# Reshaping an antibody against a surface-adhesin protein E-like target

Our target was a surface-adhesin protein E-like domain-containing protein from Pseudomonadota, or possibly one domain of it. The site lay mostly on strands and loops, mixing hydrophobic side chains with polar and charged ones.

The target sequence: MNKLITVILGLLLSSACYASGNWVKIMENEDAVLFLDKDSITQTQVEHVKRAELIFNNKKNAYSTVTVYEINCKSKQDHRVKISDYEKADAQGKLLGSQVINEPLEPADQRAVDLICH

The starting antibody Fv: VH: QVQLVQSGAEVKKPGSSVKVSCKASGGTFSKYAYSWVRQAPGQGLEWMGGIIPIRGTANYAQKFQGRVTITADESTSTAYMELSSLRSEDTAVYYCARDLSKYEKYNPYPKIGLDIWGQGTTVTVSS VL: QSALTQPASVSASPGQSITISCTGTSSDIRLYGYVSWYQQHPGKAPKLLIFDVSKRPSGVSHRFSGSKSGNTASLTISGLQAEDEADYYCSSYVYTNRLVFGTGTKVTVL

Predicted structure:
Amino acid sequence: MNKLITVILGLLLSSACYASGNWVKIMENEDAVLFLDKDSITQTQVEHVKRAELIFNNKKNAYSTVTVYEINCKSKQDHRVKISDYEKADAQGKLLGSQVINEPLEPADQRAVDLICH
Amino acid sequence: QVQLVQSGAEVKKPGSSVKVSCKASGGTFSKYAYSWVRQAPGQGLEWMGGIIPIRGTANYAQKFQGRVTITADESTSTAYMELSSLRSEDTAVYYCARDLSKYEKYNPYPKIGLDIWGQGTTVTVSS
Amino acid sequence: QSALTQPASVSASPGQSITISCTGTSSDIRLYGYVSWYQQHPGKAPKLLIFDVSKRPSGVSHRFSGSKSGNTASLTISGLQAEDEADYYCSSYVYTNRLVFGTGTKVTVL
């Protein structure tokens, strides 16, 4: 938690922070960085169900993918509802394509529950 | 050592449908991507679509959108491809193949390479 | 999405090196960098040779190497052997979780 905040806050000066606006880094490996856009979190028409956008930035090739998730904060299950590919990192550049998705619910990752449901 | 075993050869009439099965044995099924690739006689490889069984959603090449349905049954470790409205140009060998990469939650794309292939299923479409 | 462009055929003598090109666009090979190569002998299923542009799966000979520059990926076969006579296909990721194969290259060992 504290390391994520530090990385985000260092974006503009010399740190490896990538966040744009109110983005929180959820995970990072050698190939990619995954952010949650906190400003994207909304309550849907269905009780306990929230919607959020996760941004996947590829490190090697600088493309990005925005995935819209719906999470039931009571049952702690989520699924993808839309995926969109962008030409540049941080959902920038040309929209290359998108797909509306209807996936079965599955258990949400606890980090996503903690960030989105509270 | 994972193996992919496909259903046997089929002879079909134009306008009908075919459903090819691909059973995975000797390993984990649910968390890998499975692709369907066809090859007409004397022609190259053509990607049709794929699925990650744990996610349940298939993705299709634009050419086959609306004619192909790809599904997976986790209880039998079997992927399926159904191609409808068959034409003579659908005569081909149909392969299933497993991607080397493993599903990771919130990673939008497994995309490393197809490392395990089924033996192929010949589908012949003739009158 | 159009197939990736490969030469139709390449020939060389045993012991020589050959390079097979695979040309895509700025929206696949250049952008994503998820290029794989497959070898196919007659009547057999394809076999993965190279993934992620240049990585070899376990058990694939070091004679096979891959690279890319701009819109073009390349497979190099060094020390050509009779058993390398086969068809070779490249593949690339395309947006929204789709793949595309190259047109294929027949390699003949003279």

All structures and binding changes came from a computer model assessing predicted interfaces; none was measured. Numbering is sequential along each chain. Antibody residues are marked heavy or light, and the rest belong to the target.

## Round 1: heavy R55W, E104S and K105L

We began with heavy R55W, E104S and K105L, which together were predicted to bind worse than the start. The tryptophan lay against target I83, Q99 and I101, and the serine's backbone hydrogen-bonded to R80. But salt bridges to E103, D78 and E106 disappeared, suggesting that these acids preferred positive partners.

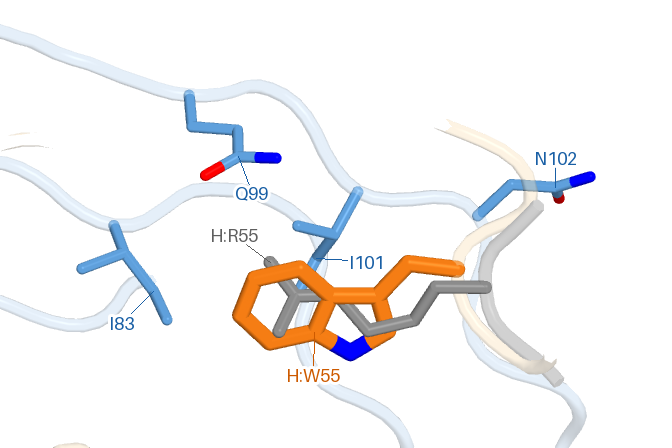
Heavy R55W near target I83, Q99 and I101 (blue), with the old side chain (gray) overlaid on the pose of the new (orange). In every panel, a dashed line is a polar contact in that particular model; some don't hold up in repeat predictions, and the text doesn't count them.

## Round 2: heavy R55T and Y106H

Heavy R55T with Y106H was computed to be unfavorable. The tyrosine had touched target M27, L34, L54 and Y69 while hydrogen-bonding to D78 and the D109 backbone. Histidine kept only L34, and threonine could not form the E103 salt bridge.

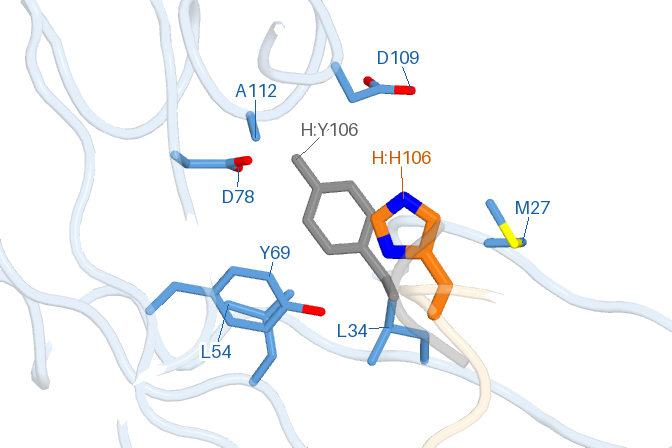
Heavy Y106H among target M27, L34, L54, Y69 and D78.

## Round 3: heavy T57R and Y106M

With heavy T57R and Y106M, the modelled interface deteriorated, leaving the start as our baseline. Methionine retained target M27 and L34 but had no hydroxyl to replace the tyrosine's. Arginine merely grazed I101, where threonine had rested.

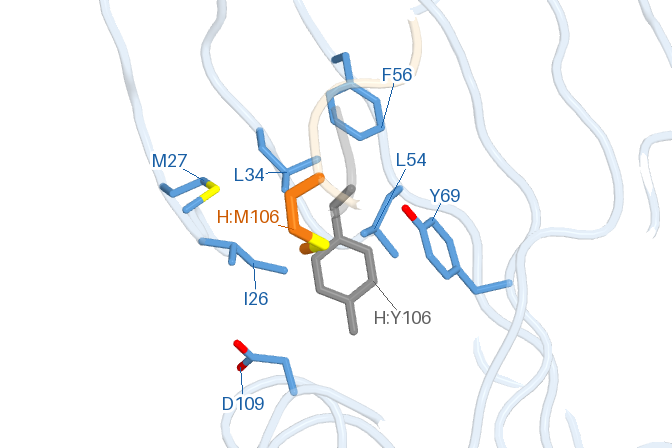
Heavy Y106M near target M27, L34, L54 and D109.

## Round 4: light L31G and T96L

Light L31G plus T96L was superior by the score and became the baseline. Glycine gave up target Y63. The new leucine preserved a backbone hydrogen bond to D85 and extended its contact along the strand from G97 and S98 to Q99. That reach may have helped, although neither mutation was tested alone.

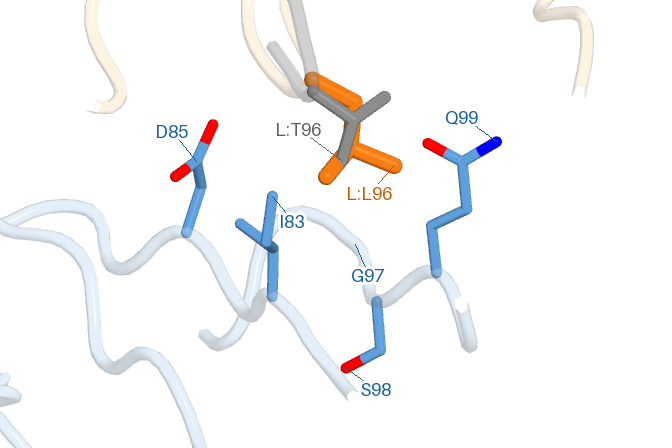
Light T96L beside target D85, G97, S98 and Q99.

## Round 5: heavy Y109E and light G31L

Heavy Y109E with light G31L left predicted binding about the same, so the baseline stood. Glutamate lost the tyrosine's hydrogen bonds to target F56 and T65 and approached the similarly charged D31. Leucine regained Y63, perhaps offsetting that cost.

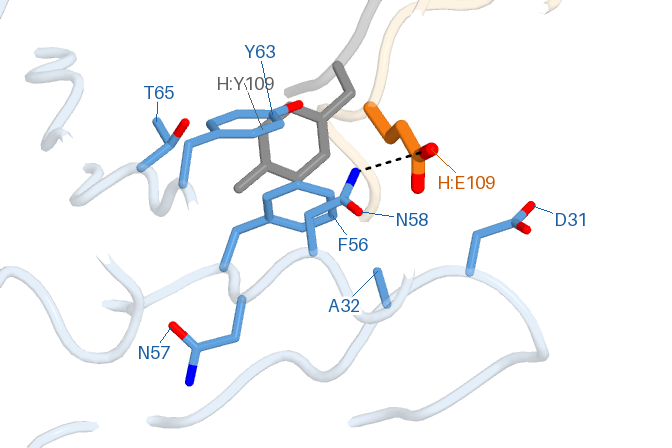
Heavy Y109E near target D31, F56 and T65.

## Round 6: heavy T57R, light G33S and light Y34L

Next came heavy T57R with light G33S and Y34L, a set inferior by the score. Arginine hydrogen-bonded to the target V100 backbone, and serine to N61. Leucine, however, lost the tyrosine's bonds to D31 and N58 and found no lasting partner, which plausibly outweighed those gains.

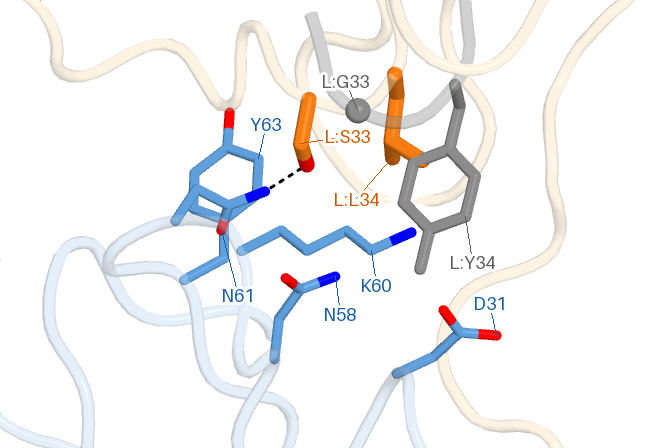
Light Y34L and G33S beside target D31, N58, K60 and N61.

## Round 7: heavy Y103W, Y106G and Y109T

Heavy Y103W, Y106G and Y109T were predicted to bind far worse. Tryptophan still leaned on target R80 and E103, though without the hydrogen bond to E103. Glycine only brushed target L34, and threonine made no steady contact. Removing two rings probably left this loop with too little to press against the target.

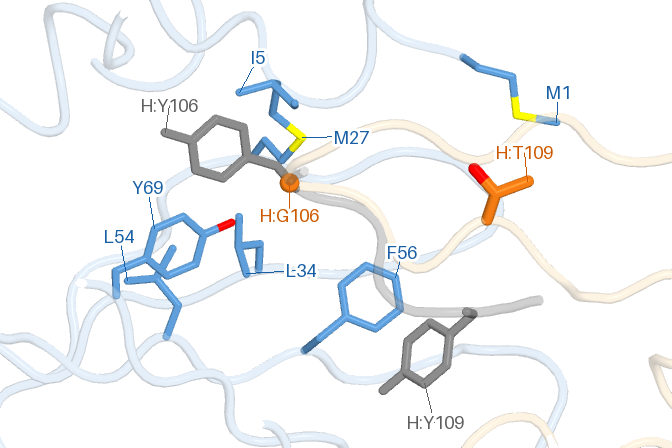
Heavy Y106G and Y109T with target M27, L34, L54, F56 and Y69.

## Round 8: heavy Y109N, heavy K111F and light V94A

With heavy Y109N and K111F plus light V94A, the modelled interface improved, and all three joined the baseline. Why? The contacts did not really say. Asparagine kept only target F56, and the other two positions had no steady target contact before or after. Elsewhere, heavy T57 gained a hydrogen bond to E103 and heavy Y103 one to E106, so the effect may have been indirect.

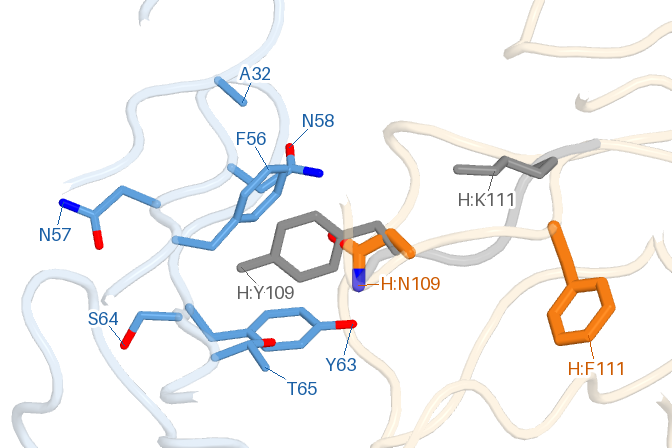
Heavy Y109N and K111F with target F56, N58 and T65.

## Round 9: heavy Y106W and light Y34F

Pairing heavy Y106W with light Y34F was computed to be unfavorable. Both positions stayed aromatic, yet tryptophan lost the hydrogen bonds to target D78 and D109, along with contact at M27 and Y69. Phenylalanine lost the bond to N58. A ring alone, it seemed, was not enough.

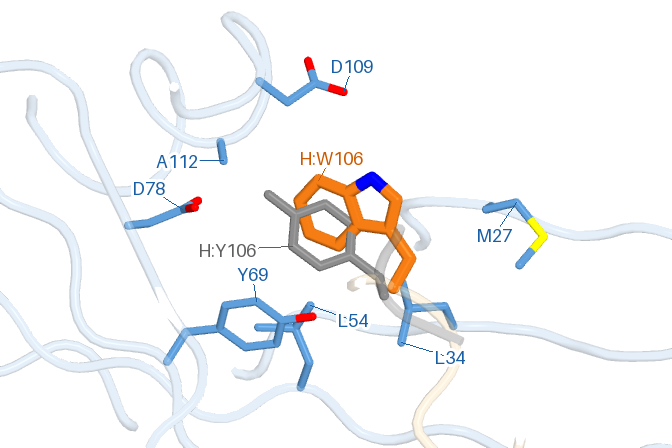
Heavy Y106W among target L34, L54, D78 and D109.

## Round 10: heavy Y106R and light A94F

Under heavy Y106R and light A94F, the modelled interface deteriorated sharply. You might have expected arginine to pair with target D78 or D109, but it touched only the hydrophobic M27 and L34. Phenylalanine found no steady partner, and the antibody shifted on the target.

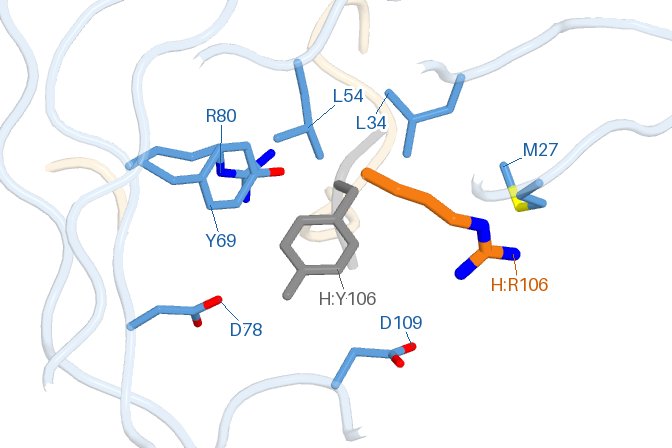
Heavy Y106R near target M27, L34, D78 and D109.

## Round 11: heavy Y103P, light G33N and light Y95N

Heavy Y103P with light G33N and Y95N was far inferior by the score. Proline surrendered the hydrogen bond to target E106 and may have constrained the loop. Light N95 kept target D85 but no longer covered target L96 and G97. Added contact between light N33 and target N61 apparently could not compensate.

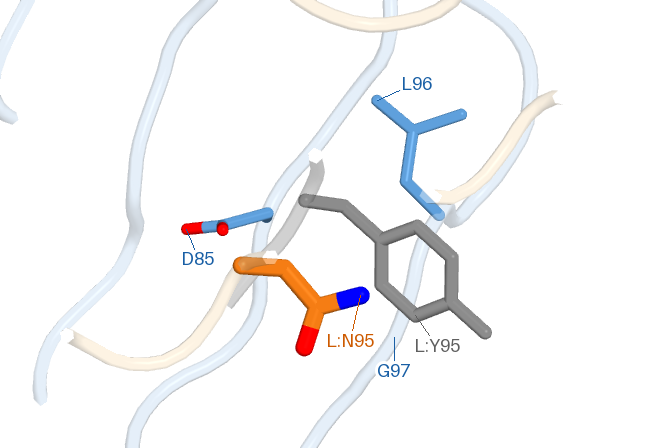
Light Y95N beside target D85, L96 and G97.

## Round 12: heavy Y106H and light Y95S

The design with heavy Y106H and light Y95S was predicted to bind much worse. Histidine held only target M27 and L34, serine let go of G97, and the antibody moved. Shrinking both tyrosines probably loosened two separate footholds.

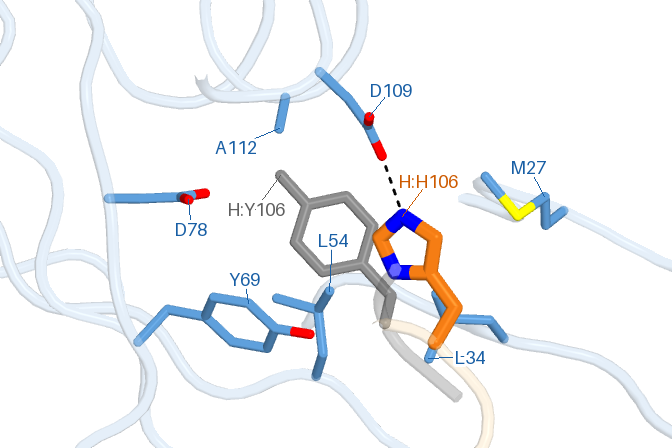
Heavy Y106H with target M27, L34, Y69 and D109.

## Round 13: light D28N and G31L

Light D28N with G31L was computed to be favorable and was carried forward. The restored leucine settled against target Y63 and E87, and light Y32 and Y34 also engaged Y63, although light R30 lost its salt bridge to D85. Asparagine made no steady contact but removed a negative charge. Either change could have contributed.

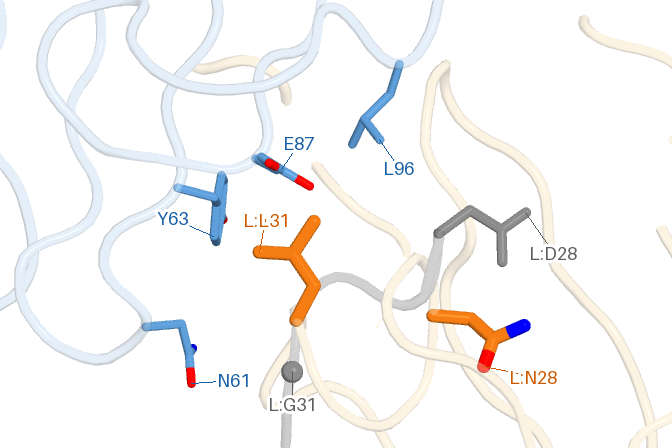
Light G31L and D28N with target N61, Y63 and E87.

## Round 14: heavy R55Y and P108L

Heavy R55Y and P108L were computed to be strongly unfavorable. Tyrosine hydrogen-bonded to target R80 and reached I83 and I101, while leucine added T67. Yet heavy positions 55 and 57 both left E103, and heavy Y103 lost its bond to E106. Those losses, or the loss of proline's rigidity, may have outweighed the added packing.

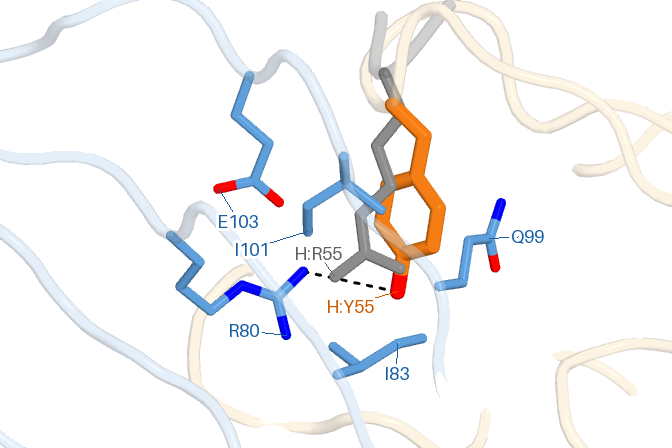
Heavy R55Y near target R80, I83, I101 and E103, with the old binder overlaid on the new pose.

## What the target wanted

The best design came from round 13 and was predicted to bind far better than the start. It carried heavy Y109N and K111F with light D28N, V94A and T96L; light position 31 had returned to leucine.

Its sequence: VH: QVQLVQSGAEVKKPGSSVKVSCKASGGTFSKYAYSWVRQAPGQGLEWMGGIIPIRGTANYAQKFQGRVTITADESTSTAYMELSSLRSEDTAVYYCARDLSKYEKYNPNPFIGLDIWGQGTTVTVSS VL: QSALTQPASVSASPGQSITISCTGTSSNIRLYGYVSWYQQHPGKAPKLLIFDVSKRPSGVSHRFSGSKSGNTASLTISGLQAEDEADYYCSSYAYLNRLVFGTGTKVTVL

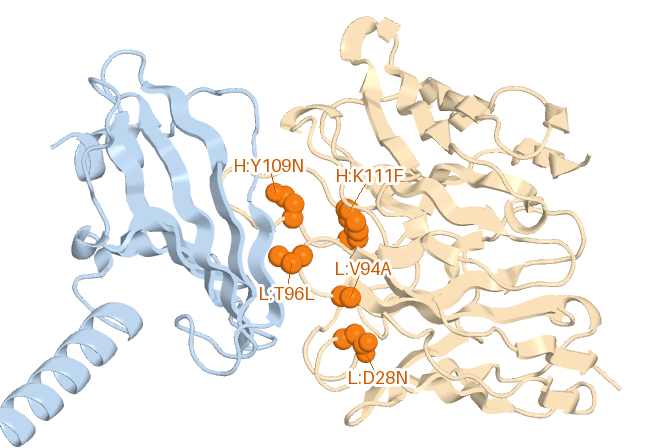
The final complex, with the target pale blue, the binder pale orange and side chains differing from the start as orange spheres.

So what did the predictions favor? Above all, they favored tyrosine at heavy 106, filling the hydrophobic patch around target M27, L34 and L54 while hydrogen-bonding to D78 and D109. Every design replacing it fell behind, though always with other mutations present. Nearby, the best design met target D78, E103 and E106 with positive or hydrogen-bonding side chains at heavy R55, T57, Y103 and K105, and kept heavy P108 against target F56 and T65.

On the light chain, the favored design placed light L31, Y32 and Y34 around target Y63, with the last also bonding to N58. Light Y95 and L96 supplied aromatic and aliphatic bulk along the target strand from L96 to Q99.

The predictions argued against combinations that shrank these tyrosines, removed their hydroxyls, or traded polar contacts with the target's acids for extra hydrophobic packing.